# Nanobody substitutions at a helical site on a CARD protein

The helical site on this CARD domain-containing protein from Strongyloidea mixes leucines and valines with charged side chains, most of them acidic. A binder has to cover the greasy surface without stripping water from charges it cannot pair.

Target sequence: MMRLERRQLLDRNLIDLSREMDVDNVLLYLQSKGIFPDLVVDKVLVSEVKSSGSATAQRVAIVRAVKSRGDKAYDALFRALLYARQSHLAELLRPLLDESVLQTM

Starting nanobody: EVQLVESGGGLVQAGGSLRLFCAASGFTIRYSIMAWLRQAPGKRREWVALITMREYTEYAKSVKDRFTISRDNAKNTVSLQMNSLKPEDTAIYFCAKVYFGRGGSRRSWGQGTQVTVSS

In silico complex, binder last:
């Protein structure tokens, strides 16, 4: 269960995250780190087919899934955005990162 | 070159059954999400069923529990079993490969196969 501050921050930034997040690289990272099991990855990928072919639906599905998978998923999303070379999106999450994440950077 | 050839359409009475097939060439379906879409006269093309490479499936509400999508990776085919057909299911049915990439997804599909359900 992700703490409220982090869920609210993700909600405030949903427009920016949904507009340009690199779905493929973020999903790959979150799956490789055990944050997203295979079923979650499949549900994200297919949301575009159900929603008339918009990548926005996949990005919203990623944020929604991250919010439901605890505080470790928050830090993992930050790192996934860096992996995807989208540091401008990762910076949106920086205010509420765990200090230990900042030390390993 | 990616090619998808749909077959198995035809005329059936309401309440009847039909099985559609999609033969893929130019790629292996093993690593792809495959879908069936349909387009009725004067309507937009709508998704009907999808199946992922891990065989997770989803269906449009209007066909759930009546239609079953399946894949045969060895034969490189996708099928759609359609039971309890209704006149509202009348449409051209398209098999689609769904790609994911920069800027969203794209799809390839064939010429389609006509399904006509008489009352």
């Amino acid at each position: 269960m992700m703490r409220l501050e982090r869920r609210q921050l993700l909600d405030r930034n949903l427009i920016d995250l949904s507009r340009e997040m690199d779905v493929d690289n973020v999903l790959l990272y979150l799956q490789s780190k055990g944050i997203f099991p295979d079923l979650v990855v499949d549900k994200v990928l297919v949301s575009e087919v159900k929603s008339s072919g918009s990548a926005t639906a996949q990005r919203v599905a990623i944020v929604r899934a991250v919010k439901s998978r605890g505080d470790k998923a928050y830090d993992a999303l930050f790192r996934a955005l860096l992996y995807a070379r989208q540091s401008h999106l990762a910076e949106l999450l920086r205010p509420l990162l765990d200090e230990s994440v900042l030390q390993t950077m | 070159e990616v090619q998808l050839v749909e077959s198995g359409g035809g005329l059936v009475q309401a309440g009847g059954s039909l099985r559609l097939f999609c033969a893929a060439s130019g790629f292996t379906i093993r690593y792809s999400i495959m879908a069936w879409l349909r387009q009725a006269p004067g309507k937009r093309r709508e998704w009907v069923a999808l199946i992922t490479m891990r065989e997770y499936t989803e269906y449009a509400k209007s066909v759930k529990d009546r239609f079953t999508i399946s894949r045969d990776n060895a034969k490189n085919t996708v099928s759609l079993q359609m039971n309890s057909l209704k006149p509202e299911d009348t449409a051209i049915y398209f098999c689609a490969k769904v790609y994911f990439g920069r800027g969203g997804s794209r799809r390839s599909w064939g010429q389609g196969t006509q399904v006509t359900v008489s009352s």

All structures and effects here are computed, not measured, with each effect resting on how a structure prediction model rates the interface. Each mutant is made from the template, meaning the best design so far. Numbering runs sequentially along each chain, without an antibody scheme, and residues belong to the nanobody unless marked as the target's.

Mutant 1. S105→I replaces a CDR3 serine whose contacts are unknown, because the starting design cannot be placed reliably on the target. Predicted affinity is much higher, and this becomes the template. I105 lies against target V23, L45, E48 and Q58 and makes a backbone hydrogen bond to target D24. The larger, nonpolar side chain probably supplies an anchor that serine cannot.

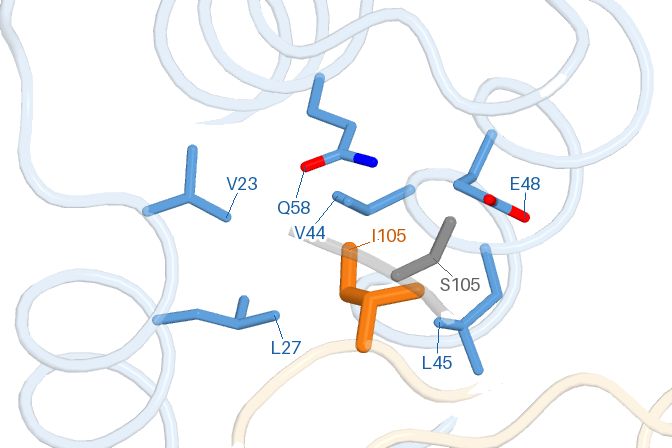
S105→I near target V23, L45, E48 and Q58, with the old binder overlaid on the new pose (old side chain gray, new orange, target residues blue). Dashes in these pictures mark polar contacts in a single prediction; the description keeps to bonds found in a majority of the models.

Mutant 2. F100→L removes a CDR3 aromatic ring that rests on target L27, L28 and L45. The substitution is predicted to be advantageous and is kept. Leucine retains target L27 and L28 and trades L45 for Q31 and V41, suggesting that it fits between these helices better than a flat ring does.

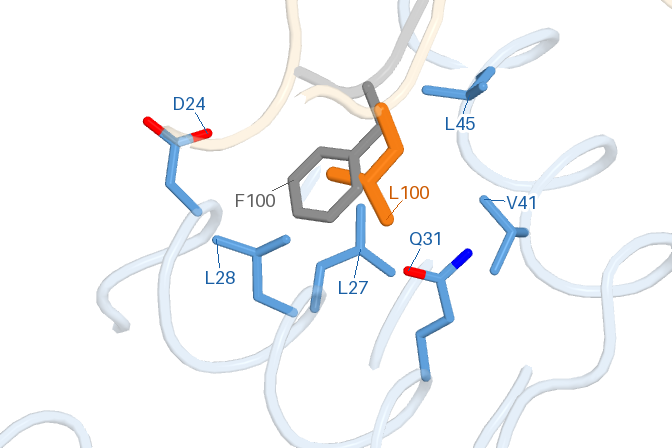
F100→L among target L27, L28, Q31, V41 and L45.

Mutant 3. I33→V trims one carbon from a CDR1 residue touching target D42 and L45. Predicted affinity is lower, so I33 stays. Valine holds only target L45, and L100 loses target L28. New contacts, from A35 to target V49 and from T52 and M53 to target D42, apparently fail to compensate for the shorter reach.

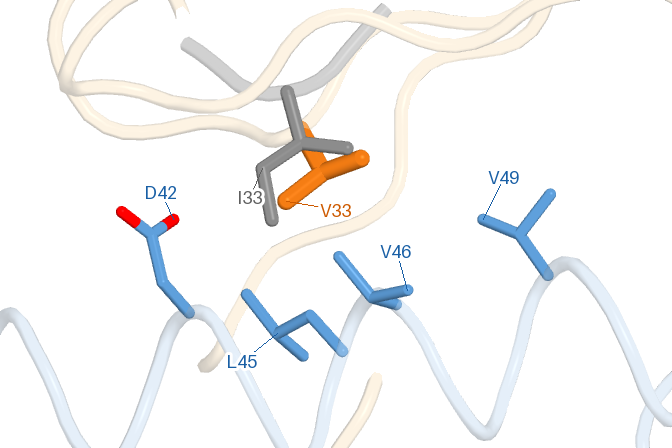
I33→V beside target D42, L45, V46 and V49.

Mutant 4. R107→K exchanges the CDR3 arginine that lies against target E48 and forms a salt bridge with it. The change is predicted to be tolerated, with no clear gain, and the template keeps arginine. Lysine makes both interactions too, so the positive charge seems to matter more than the group carrying it.

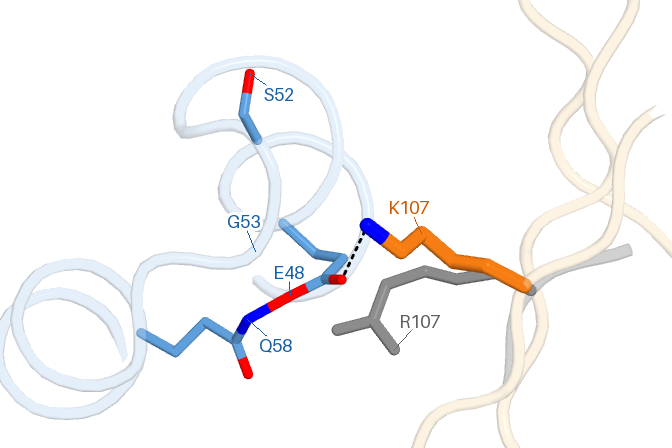
R107→K with target E48, S52, G53 and Q58.

Mutant 5. I33→P puts proline where isoleucine meets target D42 and L45. This is predicted to be severely damaging and is dropped. The nanobody no longer has a dependable placement. Proline restricts the backbone and lacks an amide hydrogen, so it may distort CDR1 as well as removing packing.

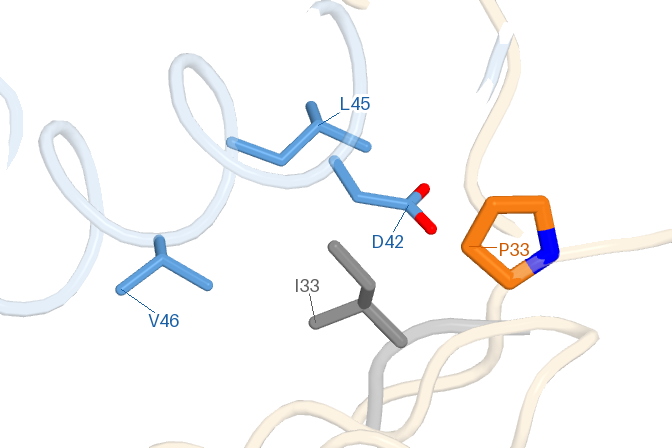
I33→P near target D42, L45 and V46.

Mutant 6. L100→V shortens the side chain nestled among target L27, L28, Q31 and V41. Predicted affinity is much lower, and leucine remains. Valine touches only target L27 and L45, and I105 loses its backbone hydrogen bond to target D24. Being nonpolar seems insufficient here, as leucine outperforms both a smaller and a larger hydrophobic residue.

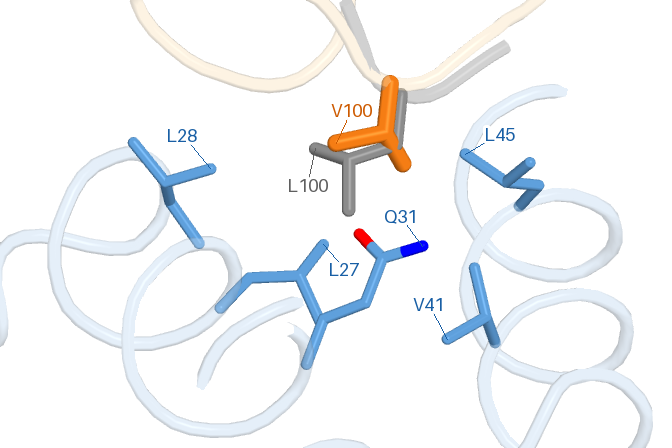
L100→V among target L27, L28, Q31, V41 and L45.

Mutant 7. I33→E introduces an acid at the contact with target D42 and L45. The mutant is discarded with far lower predicted affinity. No trustworthy pose emerges, but a carboxylate would plausibly repel the target's aspartate and be costly to bury against its leucine.

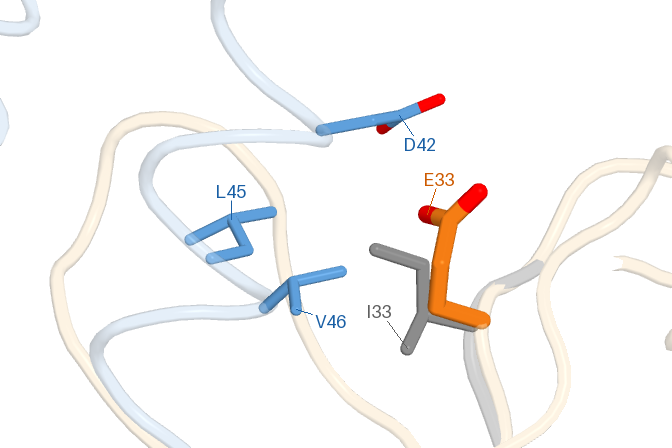
I33→E overlaid on the template's pose, near target D42, L45 and V46.

Mutant 8. G104→I adds a branched side chain to a CDR3 position that only grazes target D24 and L28. It is predicted to be very damaging, so glycine stays. I104 does rest on target D24, but I105 loses its hydrogen bond to that residue and L100 loses target L28. Glycine probably permits a loop shape that seats both neighbors.

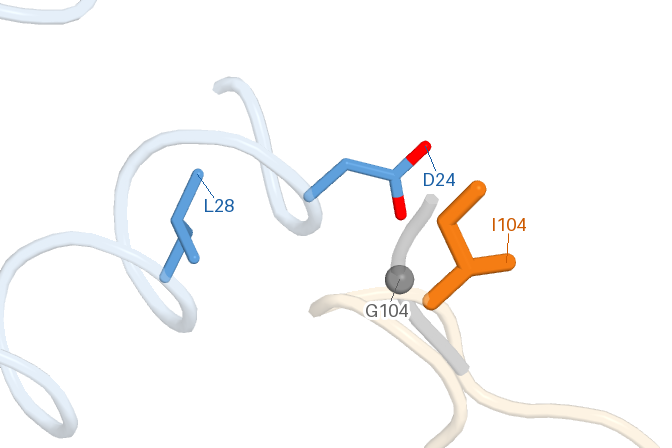
G104→I beside target D24 and L28.

Mutant 9. A35→W greatly enlarges a CDR1 residue that scarcely reaches target V49. Predicted affinity is higher, and W35 joins the template. The indole now presses against that valine, likely filling space that alanine leaves open and shielding nonpolar surface from water.

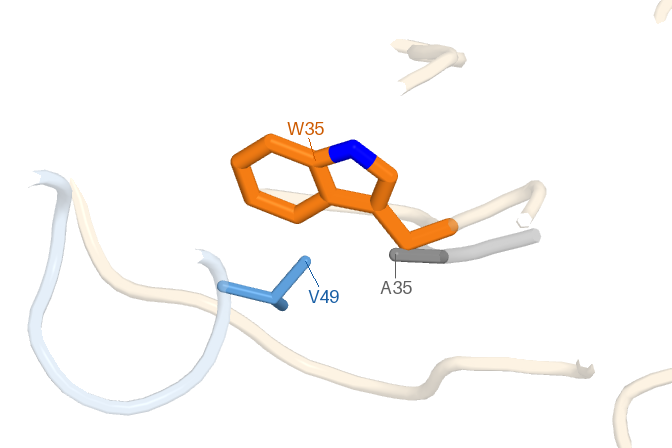
A35→W next to target V49.

Mutant 10. V98→T swaps a methyl for a hydroxyl where CDR3 covers target L45 and V49. With lower predicted affinity, the mutant is set aside. Threonine keeps both contacts, while I33 gains target V46 and framework W47 loses target V49. Since the shape hardly changes, the likely cost is a polar group in greasy surroundings.

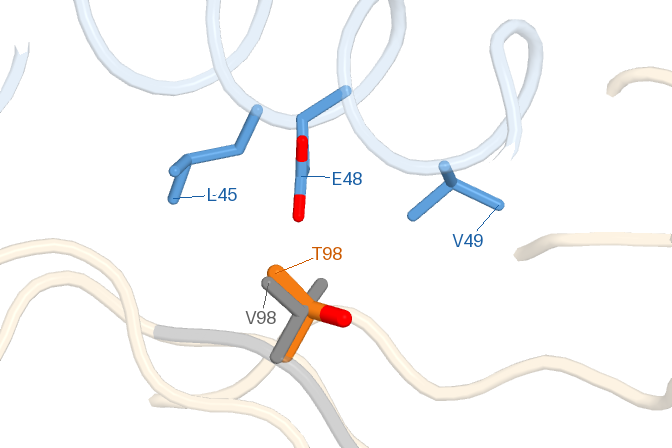
V98→T with target L45, E48 and V49.

Mutant 11. I33→K brings a positive charge to the position touching target D42 and L45. Predicted affinity is far lower, and the template stands. Lysine could in principle pair with the aspartate, yet the model finds no convincing arrangement. Compact nonpolar packing appears to count for more here than complementary charge.

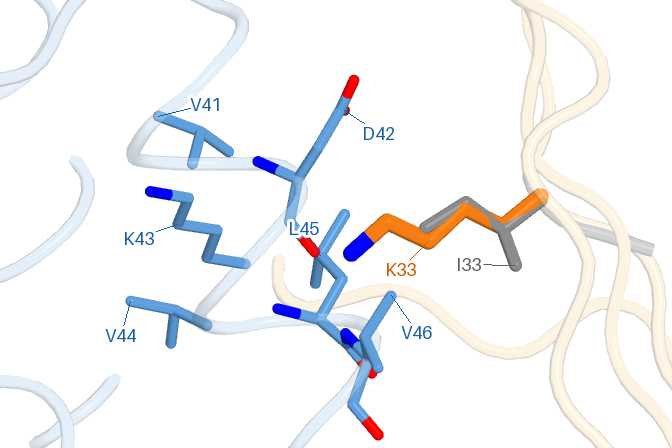
I33→K overlaid on the template's pose, along target V41 to V46.

Mutant 12. I105→V shortens a residue that now contacts target L27, L45 and E48 and hydrogen-bonds through the backbone to target D24. The substitution is predicted to be damaging and is not kept. The hydrogen bond survives, but only target L45 remains as a packing partner, so isoleucine's extra carbon probably helps span the patch.

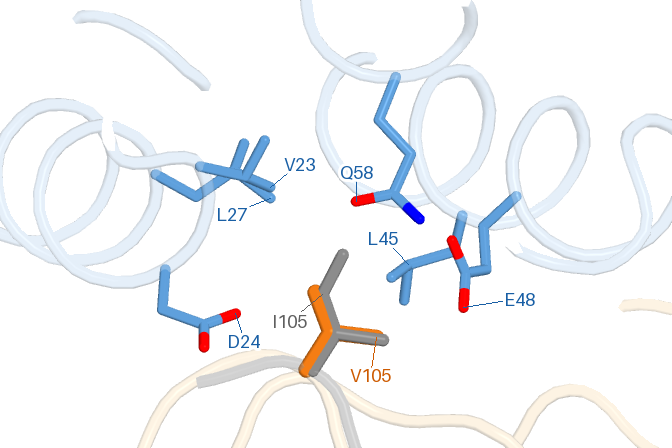
I105→V near target D24, L27, L45 and E48.

Mutant 13. E58→Q, L100→W and G104→W come together. In the template, CDR2's E58 lies along target K50 in a salt bridge, L100 meets target L27, L28, Q31 and V41, and G104 skims target D24 and L28. Predicted affinity is much lower, and none is adopted. The pose becomes uncertain. Losing the charge pair or crowding CDR3 could be responsible, but the effects cannot be separated.

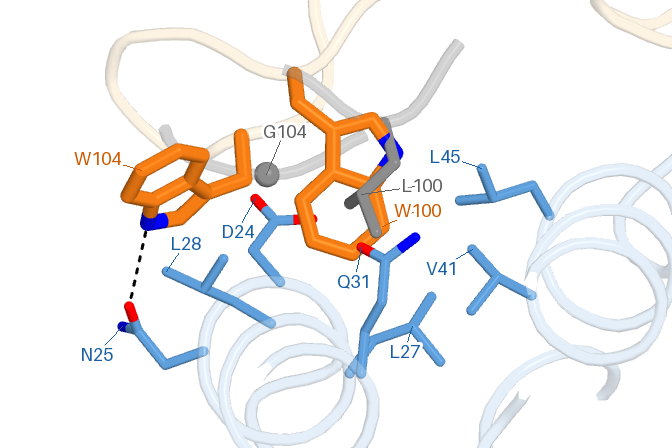
L100→W and G104→W near target D24, L27, L28, Q31 and V41.

Mutant 14. M53→R in CDR2 accompanies Y99→W and G103→R in CDR3. The old residues make only glancing contact: M53 with target D42, Y99 with target L45, and G103 with target D24 and L28. The combination is predicted to be advantageous, and all three enter the template. R53 forms salt bridges with target D38 and D42, while W99 and R103 stay peripheral. The bridges are a plausible explanation, although no mutant isolates them.

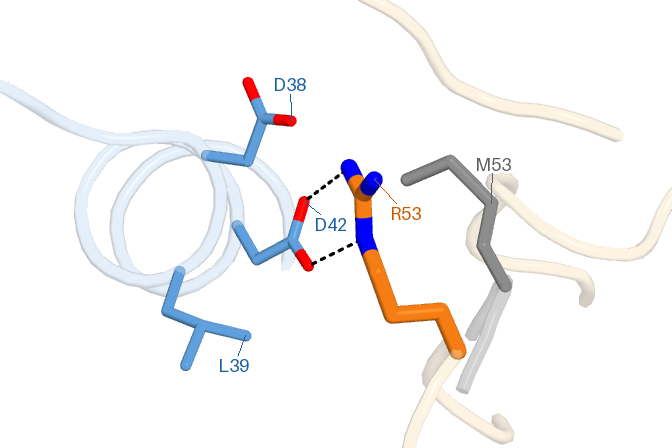
M53→R beside target D38, L39 and D42.

Mutant 15. R54→Y, E58→L and V98→A alter the CDR2 arginine resting on target L39, the glutamate paired with target K50, and the valine covering target L45 and V49. The set is predicted to be highly damaging and is rejected. Y54 finds no lasting partner, L58 merely brushes target V46 and K50, and A98 hardly reaches target L45. L50 also loses target K50, and I105 loses target E48. With losses so widespread, no single substitution can be blamed.

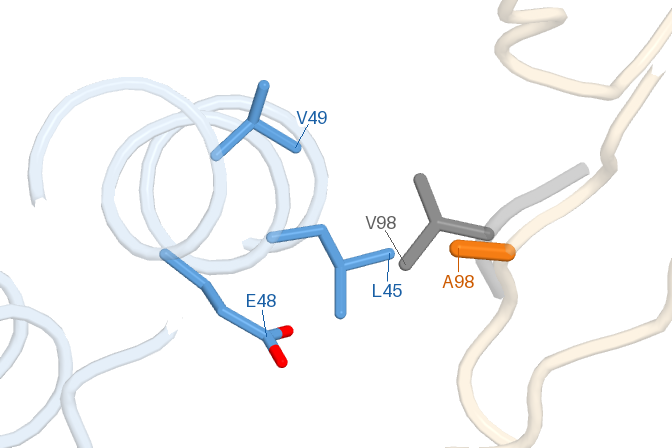
V98→A with target L45, E48 and V49.

Mutant 16. I33→V, W35→A and R103→Y change residues that respectively contact target D42 and L45, cover target V49, and graze target D24 and L28. Predicted affinity is lower, leaving the template unchanged. V33 keeps only target L45, A35 still contacts target V49, and Y103 remains marginal. R53 gains packing against target D42, and V98 against target E48. The result agrees with I33→V alone, though the other substitutions may contribute.

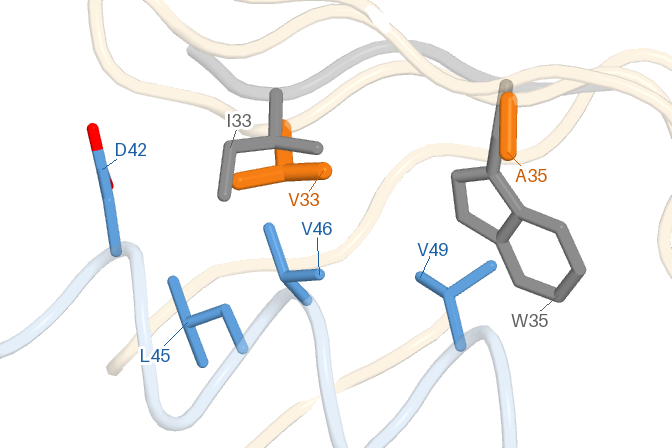
I33→V and W35→A near target D42, L45, V46 and V49.

Mutant 17. G101→E places an acid at a CDR3 position in faint contact with target L28. Predicted affinity is much lower, so glycine is retained. Glutamate touches that leucine just as faintly, and the contacts do not explain the result. The loop may need glycine's flexibility, or the largely acidic site may disfavor another negative charge.

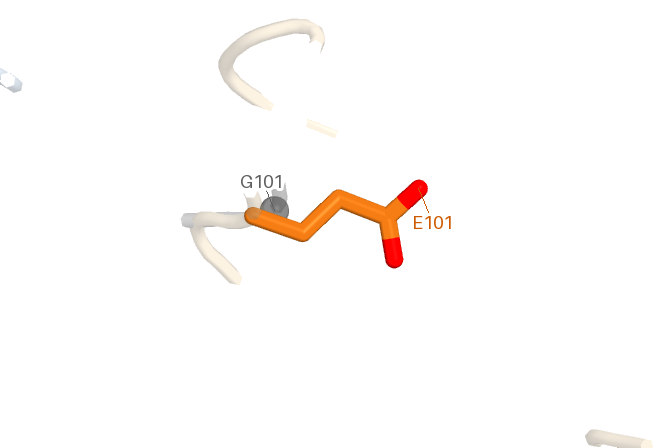
G101→E, with no target residue near enough to draw.

Mutant 18. I33→R sets a long, basic side chain where isoleucine meets target D42 and L45. It is predicted to be strongly damaging and is not carried forward. Arginine hydrogen-bonds to target Q31 and forms salt bridges with target D38 and D42, also packing against the latter, but the nanobody shifts. W35 gains target L45 and V46 and W47 gains target V46, whereas L50 loses target V46, V49 and K50. The attractive local bonds seem to come at the expense of the overall fit.

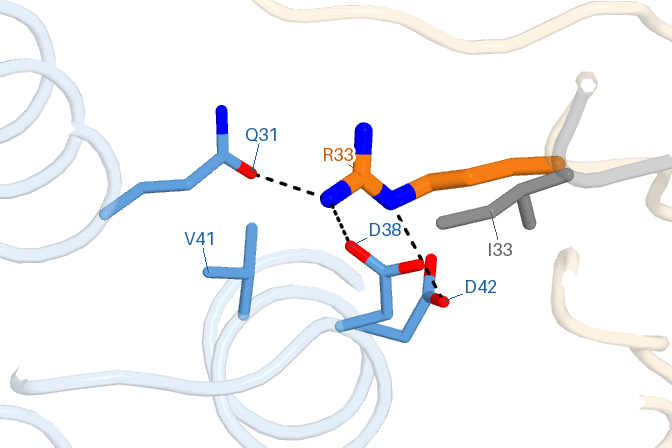
I33→R near target Q31, D38, V41 and D42, with the old binder overlaid on the new pose.

The best design overall is mutant 14, carrying A35→W, M53→R, Y99→W, F100→L, G103→R and S105→I. Its interface is modelled with confidence, and its predicted affinity is far higher than that of the starting nanobody.

Final sequence: EVQLVESGGGLVQAGGSLRLFCAASGFTIRYSIMWWLRQAPGKRREWVALITRREYTEYAKSVKDRFTISRDNAKNTVSLQMNSLKPEDTAIYFCAKVWLGRRGIRRSWGQGTQVTVSS

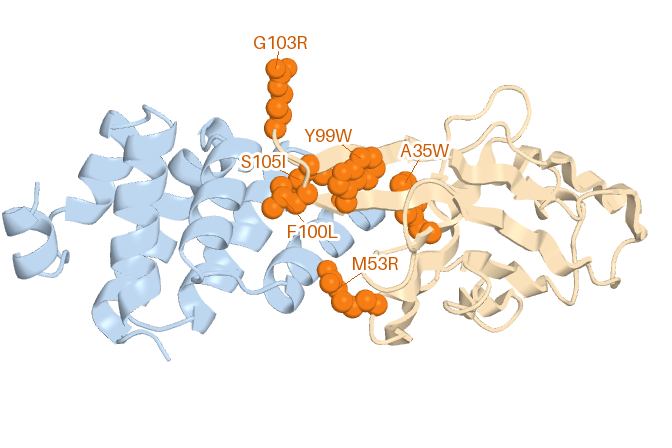
The final complex, with the target pale blue, the nanobody pale orange and side chains that differ from the start as orange spheres.

Against this target, the predictions favor a closely fitted nonpolar center. I33, V98 and I105 surround target L45, and L100 sits among target L27, L28, Q31 and V41. Each does best with an aliphatic side chain of the length and shape it has here. Tryptophan is favored at 35, where it joins W47 and L50 around target V49.

Around that center, the favored design pairs charges: R53 with target D38 and D42, E58 with target K50, and R107, for which lysine also serves, with target E48. R54 adds packing against target L39. Support for positions 53, 54 and 58 is less direct, since they change only in combination.

The predictions argue against charge or proline at 33, shortening 33, 100 or 105 to valine, and a hydroxyl at 98. They also favor keeping glycine at 101 and 104, even though neither makes much contact with the target.